Tuning a minibinder against worm ribosomal protein uS7m

The target was uS7m from Caenorhabditis elegans, a protein of the mitochondrial ribosome's small subunit.

Target sequence: SSTTSTSNMYDPRVFRDPVTNVQELRKPLDSDDERNFLFLKAMKSDATPVFYRDHVIDKLIRVCTKDGEKETSRKNVLSALEIIKRRQYKAWAKASEEEKKSIELDPFLVAKKGIKNCHPLMKLQGVTRGGTTYQVPFPIEEPEAEFRAMKMMRDICRVRSKHGETHFKDILATELLAASQNEGSTIQAKQELHKTCEANRAYAHYRA

Starting binder, 71 residues in three helices: GDDDEIAKEDERVKGVILIYGIAKQGPKDKKERENLKKIARRYLRETKNPFVKEKSRETLELMDELDRENQ

Predicted structure:
């Protein structure tokens, strides 16, 4: 299937150039590359068309959009990616040569792995039979699994940011990074969902 | 109507799974623990769903344990 690369026009004096091909997207920058320290900046909607898009990140931006404010969502998501980039480089710089091999420096790959790890295999859906509503497990297909992973993470980050002491972008960065290591609140929620689906297997005959 | 109540319970099922996931991570921030307890107590008052009741109680228990550890 097609791979969509995230593509944004960046000010080269401040931010790294967008990656324009899939193969380059998969490679980490050299440790001394100045781009490791530059911010990622989203272009305004009226800017020159971007020449590179990442499907997963674009979908995450859409899922995180609140009240039609897509540019606010884009800023939050791309800022979260910048936070991940800096954390990974800092960890990489302090790591032994053996540990460096396991540290992913590309924040797009970290985020995509995090989302992928959160993909649920099943969902619960209320089904009413004889006046009783049962929470029935249903298998789900990959596009819906991706959406539900993103929605779970978004909702968790929104709950966690409600106090105004930690910004959504910071919580999102932490959740994406933790999820990429198969850890964090979103992974816990997925695991609990799967446990509940397993416990409710007897209700599967209510699928109709 | 009945559709509204079903939709509300479906949202509570989703929500209780999410707050339980946060609670299992052991939030260190007292304000975050209080927010989770507020949501869980609201679910307990509103829900007729035994699953939502059970997970809301478990969430409260996890948060109360952390509060005691931080005395």
């Amino acid at each position: 299937s097609s791979t969509t690369s995230t593509s944004n026009m960046y000010d080269p004096r401040v931010f790294r150039d967008p990656v324009t091909n899939v193969q380059e997207l998969r490679k980490p920058l050299d440790s001394d590359d100045e781009r490791n320290f530059l911010f990622l900046k989203a272009m305004k909607s009226d800017a020159t068309p971007v020449f590179y898009r990442d499907h997963v990140i674009d979908k995450l931006i859409r899922v995180c959009t609140k009240d039609g404010e897509k540019e606010t969502s884009r800023k939050n998501v791309l800022s979260a990616l910048e936070i991940i980039k800096r954390r990974q480089y800092k960890a990489w710089a302090k790591a032994s040569e053996e540990e460096k091999k396991s540290i992913e420096l590309d924040p797009f790959l970290v985020a995509k792995k995090g989302i992928k790890n959160c993909h649920p295999l099943m969902k619960l859906q209320g089904v009413t039979r004889g006046g009783t509503t049962y929470q029935v497990p249903f298998p789900i297909e990959e596009p819906e699994a991706e959406f539900r992973a993103m929605k779970m993470m978004r909702d968790i980050c929104r709950v966690r940011s409600k106090h105004g002491e930690t910004h959504f972008k910071d919580i999102l960065a932490t959740e994406l990074l933790a999820a990429s290591q198969n850890e964090g609140s979103t992974i816990q929620a997925k695991q609990e969902l799967h446990k509940t689906c397993e416990a409710n297997r007897a209700y599967a005959h209510y699928r109709a | 109507g009945d559709d509204d109540e079903i939709a509300k319970e479906d949202e509570r099922v989703k929500g209780v799974i999410l707050i339980y996931g946060i609670a299992k991570q052991g939030p260190k921030d007292k304000k975050e623990r209080e927010n989770l307890k507020k949501i869980a107590r609201r679910y307990l008052r509103e829900t007729k769903n035994p699953f939502v009741k059970e997970k809301s109680r478990e969430t409260l228990e996890l948060m109360d344990e952390l509060d005691r550890e931080n005395q």

The site covered two helical stretches of the target, R148 to H163 and S185 to N200, and neighboring strands carrying G126, T133 and Q135. It mixed hydrophobic residues such as I156 and L193 with charged ones such as R160 and E192.

A script chose the mutations, applying each trial to the best design so far, called the baseline. All structures and outcomes here were computed predictions, and real binding may differ.

In trial 1, introducing N35L lowered predicted binding. The asparagine in binder helix 2 had rested against target H163, whereas leucine turned to V159, and binder I17 lost touch with target L193. The new hydrophobic contact apparently did not repay those losses.

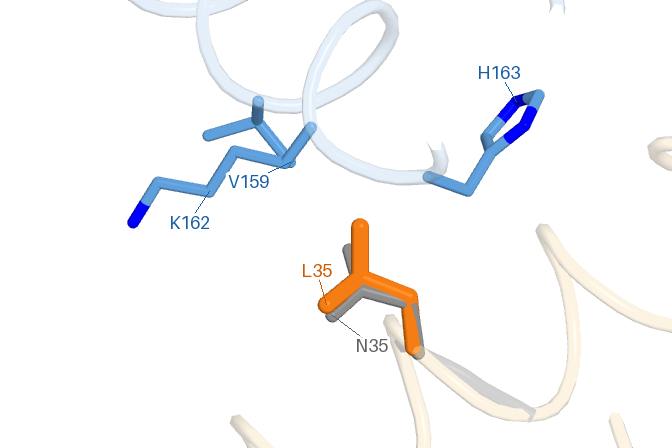
N35L near target V159, K162 and H163, with the old side chain gray, the new one orange and target residues blue. Here and below, any dashes link polar atoms that lie close in one sampled model; only those that persist from model to model count as bonds in the text.

Trial 2 tried N49Q, and the modelled hold was probably looser than the baseline's. This loop residue had only grazed target Q135. The longer glutamine hydrogen-bonded to it and reached T133, but binder K55 stopped packing against target E192, which may have offset the gain.

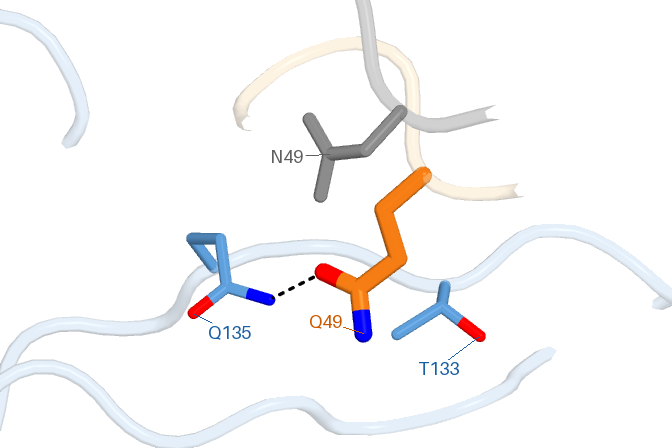
N49Q beside target T133 and Q135.

In trial 3, Y20R/E34K/N35H/E54K probably underperformed the baseline in predicted binding. Binder positions 20 and 35 still leaned on target E192 and H163, respectively, while 34 and 54 had no lasting contact before or after. Hydrogen bonds even appeared elsewhere, so the contacts did not explain the result.

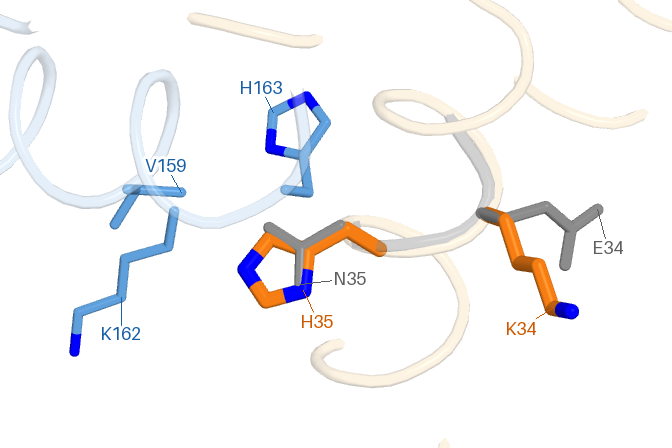
N35H and E34K with target V159, K162 and H163.

Trial 4 put L18I on the binder, and computed binding went down. Leucine in helix 1 had nestled against target M152, D155 and I156. Isoleucine, which branches closer to the backbone, missed M152, and packing against target Q188 and E192 also slipped elsewhere. Together these losses may have outweighed gains such as a salt bridge from binder E11 to target K151.

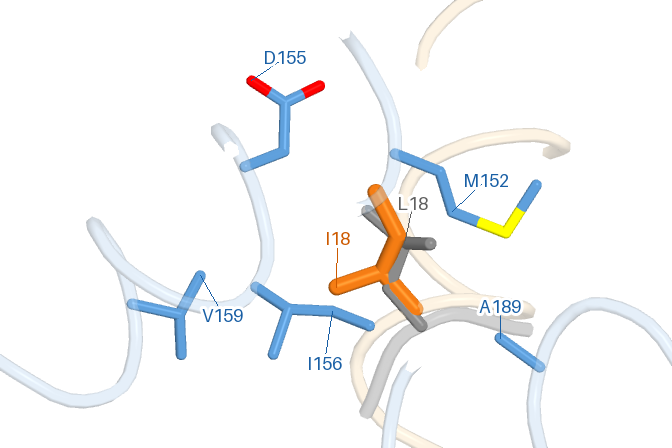
L18I among target M152, D155 and I156.

Under Y20R/I22L/Q25D/N35K in trial 5, the predicted interface became far weaker. The binder took a different pose, with position 22 leaving target I156, V159 and R160 for M122 and R207. The other three positions also lost their old partners, and no single mutation could be blamed.

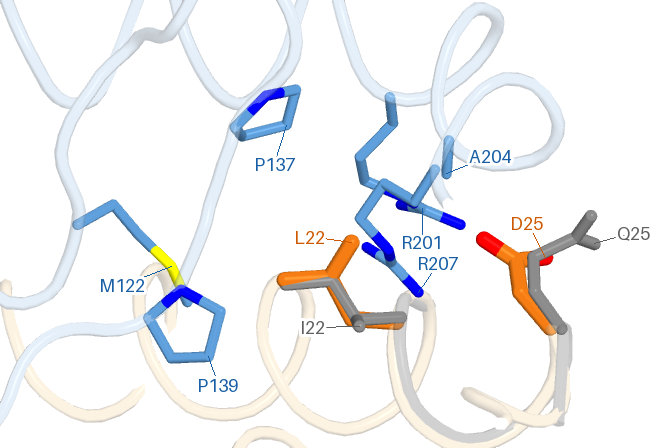
I22L and Q25D on superimposed binders, with target M122, A204 and R207.

Introducing G21Y/K31S/F51L/K55Y in trial 6 sharply lowered expected binding. The binder could no longer be placed reliably. Its G21 had lain close to target S185, Q188 and A189, where a tyrosine ring may not fit, but the trial also removed the lysines that paired with target E165 and E192.

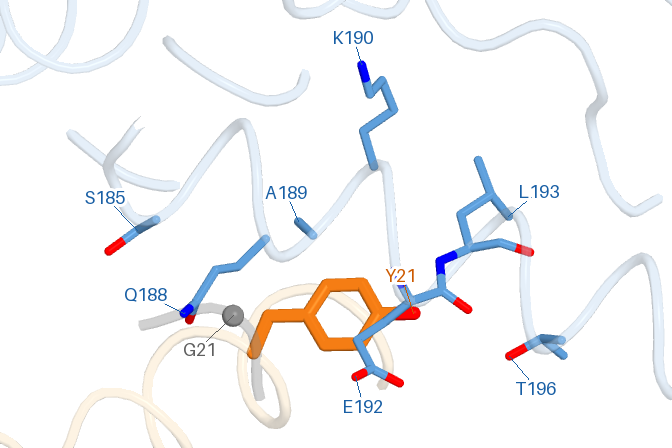
G21Y with target S185, Q188 and A189.

With K55R in trial 7, the predicted hold was looser than the baseline's. Lysine in helix 3 had lain against target E192 and formed a salt bridge with it, whereas arginine hardly reached it. Keeping the positive charge was apparently not enough to preserve the pairing here.

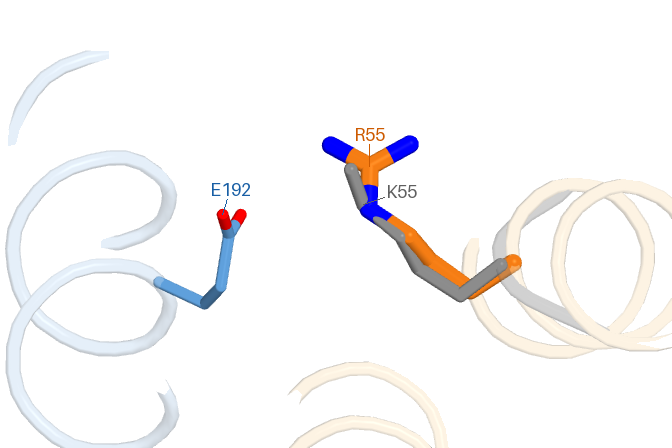
K55R beside target E192.

Trial 8's Y20R variant slightly outperformed the baseline in modelled binding and replaced it. Tyrosine in helix 1 had packed against target E192, and arginine kept that contact while adding a salt bridge. Binder K24 also paired with E192, though it came near the target's positive K195. Better charge matching around the glutamate plausibly supplied the small gain.

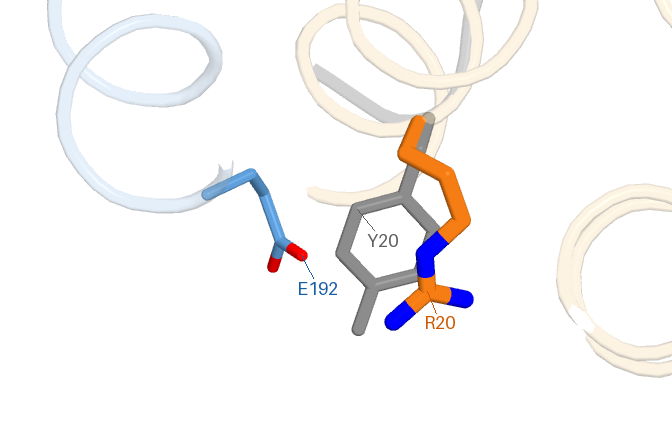
Y20R beside target E192.

Trial 9 brought K14Y/I17V/G21K/D29S, and predicted binding fell steeply. The binder shifted pose, with its new Y14 against target M122, P137, R201 and A204, while position 17 lost A189 and L193. Shortening I17 or crowding position 21 could have spoiled the original fit, though neither change was isolated.

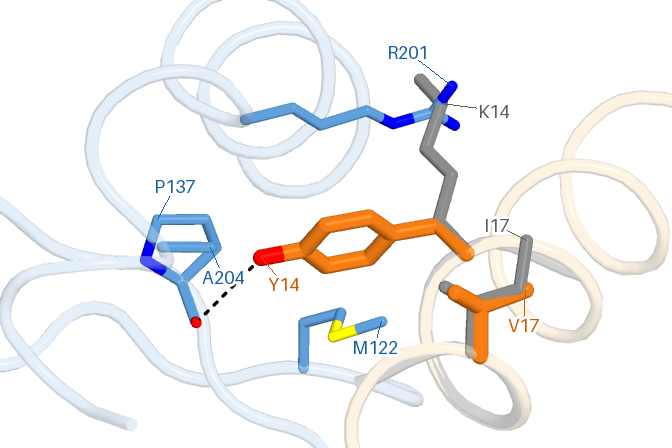
K14Y and I17V on superimposed binders, with target M122, P137, R201 and A204.

Under A40V in trial 10, the computed interface became weaker. Neither residue at this helix 2 position made sustained contact with the target, so the effect was presumably indirect. Binder I22 lost target V159, but other contacts formed, leaving the cause uncertain.

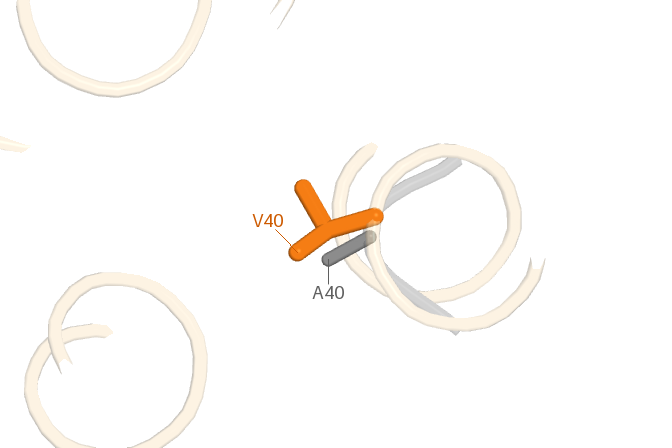
A40V, with no target residue near enough to draw.

Introducing K14Q/R20L/Q25A/E65K in trial 11 left predicted binding about the same, and the baseline stayed. Glutamine removed a positive charge near target R148 and K151, while leucine gave up the salt bridge to E192, so the two may have cancelled. Alanine still touched target S185, and binder position 65 remained off the interface.

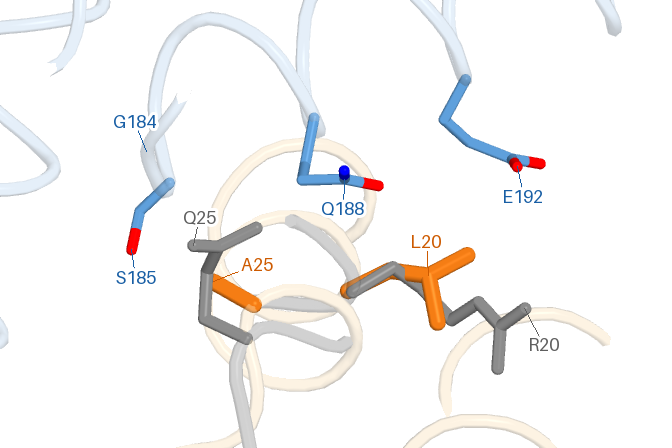
Q25A and R20L with target G184, S185, Q188 and E192.

For I6D/L18I/Q25A/N35Y in trial 12, the modelled hold was neither firmer nor looser, and nothing was kept. Tyrosine traded the asparagine's hydrogen bonds for packing against target V159, K162 and H163. Binder I18 retained target M152 this time, but binder I17 lost L193, suggesting a roughly even exchange.

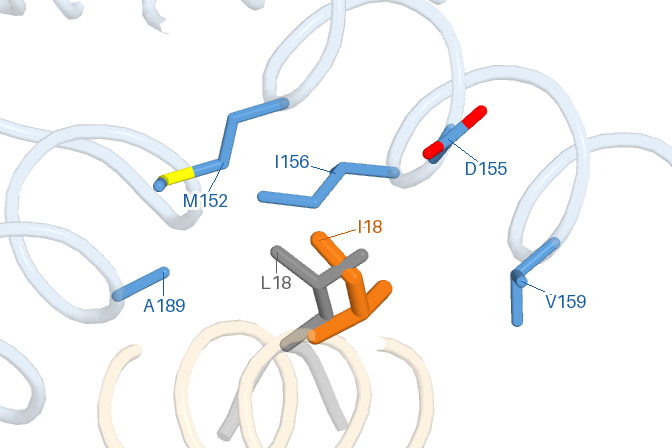
L18I with target M152, D155, I156 and V159.

In trial 13, D10N/L18I/Q25A/G26N slightly outperformed the baseline in predicted binding, and all four mutations were carried forward. Binder I18 kept the leucine's partners and A25 kept target S185. Position 10 still only brushed the target's strands, and loop position 26 had no steady partner. Binder K14 was no longer close to target R148, perhaps easing repulsion, but the contacts offered no clear explanation.

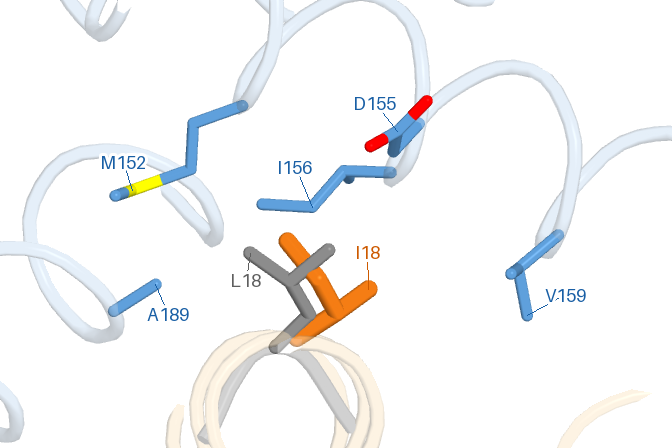
L18I surrounded by target M152, D155, I156, V159 and A189.

Trial 14 placed N10D/G21A/I22L/A25D on the binder, and expected binding dropped far below the baseline. No dependable pose emerged. Binder G21 and A25 had sat by target S185, and binder I22 against I156, V159 and R160. Added bulk, a new charge or altered branching could each have upset that fit.

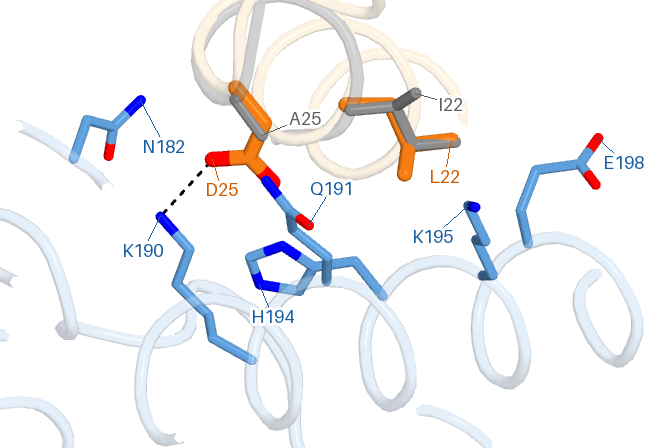
I22L and A25D on superimposed binders, with target N182, K190, H194 and K195.

Under I17R/G21T/A25Q/E32V in trial 15, the modelled interface became much weaker, with no trustworthy placement of the binder. Arginine put a charge where isoleucine had met the target's nonpolar A189 and L193, and valine removed the salt bridge to target R160. Either could have hurt, as could enlarging binder G21.

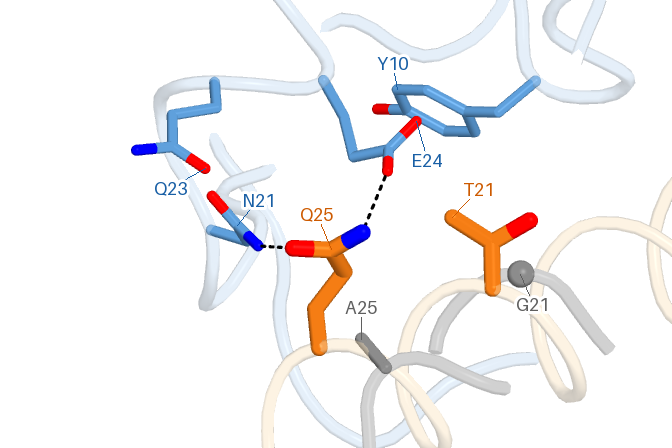
A25Q and G21T on superimposed binders, with target Y10, N21, Q23 and E24.

Introducing K55F in trial 16 greatly lowered predicted binding. The lysine's salt bridge to target E192 vanished and the binder adopted another pose, where phenylalanine only skimmed target E82. In this sequence, the lysine may have helped hold the binder in place.

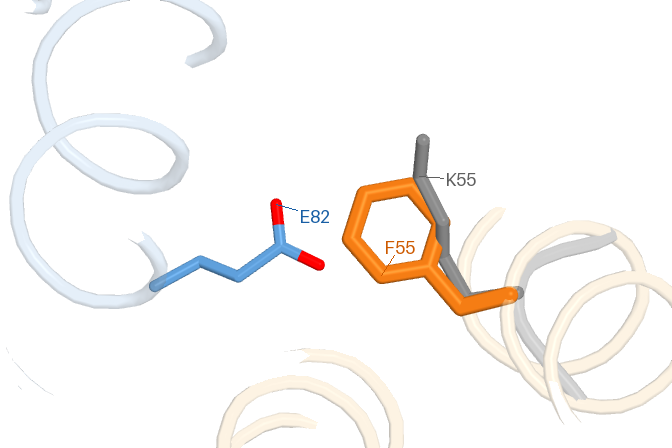
K55F on superimposed binders, with target E82.

Trial 17 combined E34K/N35H/A40V/K55F, and the predicted hold was firmer, making this the new baseline. Binder F55 gave up the lysine's bridge but settled against target T196. Binder H35 exchanged a hydrogen bond to the backbone of target V159 for packing against H163, and binder N10 gained a bond to the backbone of target G126. Positions 34 and 40 still had no steady contact. Since A40V and K55F had each hurt alone, their effects seemed to depend on the surrounding sequence.

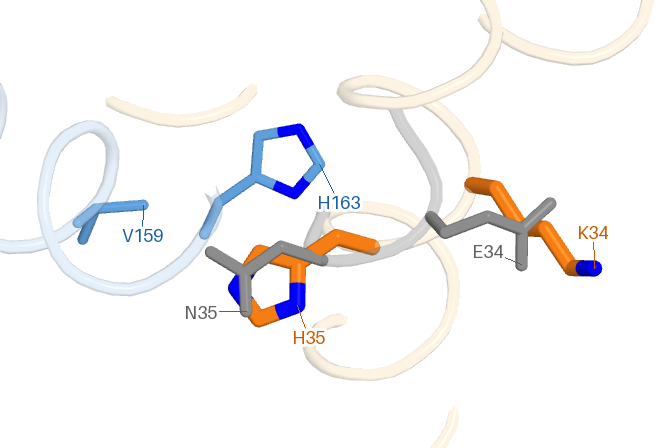
N35H and E34K with target V159 and H163.

In trial 18, N10D/R20Y/N26G/F55R badly underperformed the baseline in computed binding. Binder position 10 lost its hydrogen bond to target Q135, and glycine erased those that N26 had by now formed with target R160 and S185. Binder R55 left target T196 to pair with E192, but positions 20 and 24 lost their own bridges to it. The combined loss of polar contacts was a likely cause.

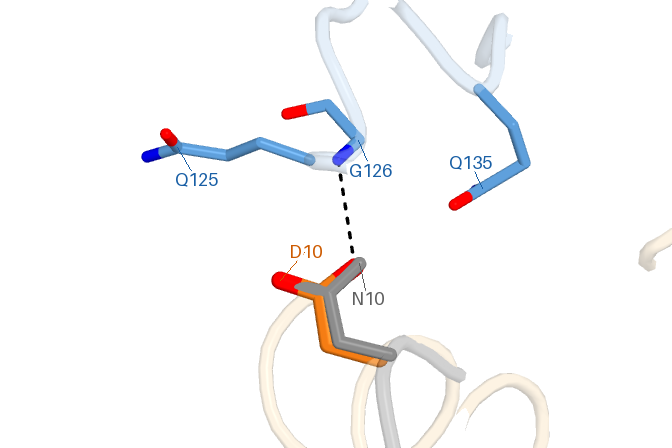
N10D beside target Q125, G126 and Q135.

Trial 19 put V13H/I17Y/I22Y/H35L on the binder, and predicted binding went far down. The pose was too uncertain to read new contacts from. Both isoleucines had rested on hydrophobic parts of the target helices, where larger, more polar tyrosines may have fitted poorly, though the other mutations could have contributed.

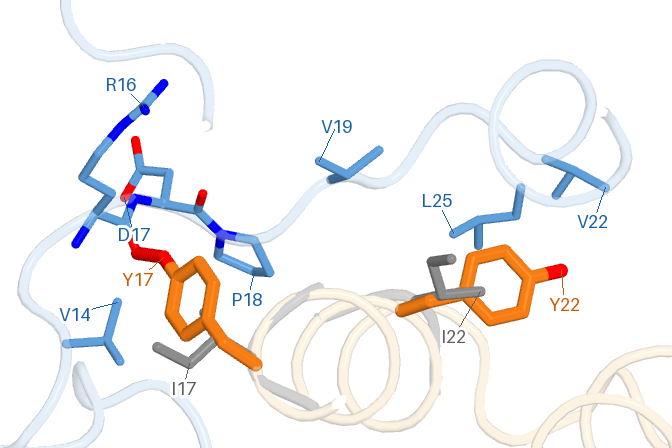
I17Y and I22Y on superimposed binders, with target V14, P18, V19 and V22.

The best design came from trial 17, with a confidently modelled interface and far better predicted binding than the start. It carried D10N/L18I/Y20R/Q25A/G26N/E34K/N35H/A40V/K55F.

Final sequence: GDDDEIAKENERVKGVIIIRGIAKANPKDKKERKHLKKIVRRYLRETKNPFVKEFSRETLELMDELDRENQ

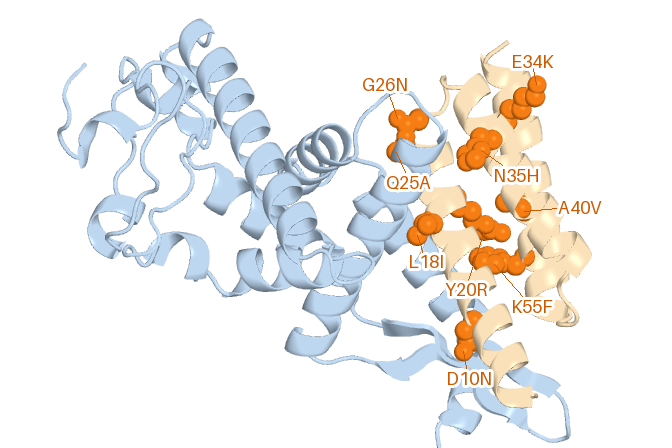
The whole final complex, with the target pale blue, the binder pale orange and side chains that differ from the start as orange spheres.

The predictions favored a binder whose first helix carried the interface, with I17 against target A189 and L193, I22 against target I156, V159 and R160, and a tiny G21 between them. Every trial that changed one of these three fared far worse, although always alongside other mutations. Nearby, binder position 18 took leucine or, in some combinations, isoleucine against target D155 and I156, and alanine sufficed at 25.

Around that center, the predictions favored complementary charges and hydrogen bonds. Binder R20 and K24 paired with target E192, and Y20R was the only mutation to help on its own. Binder E32 paired with target R160, while asparagines at 10 and 26 bonded to the target's strands and to R160 and S185, respectively. Rings at binder 35 and 55 suited target H163 and T196, but were favored only in combination with E34K and A40V.

The predictions argued against any side chain at binder position 21, bulky or charged replacements for I17 and I22, and even leucine at 22 or aspartate at 25, though that evidence came from grouped mutations. They also disfavored leucine at 35 and replacing K55 by itself. On this surface, even swaps that looked conservative could cost predicted binding.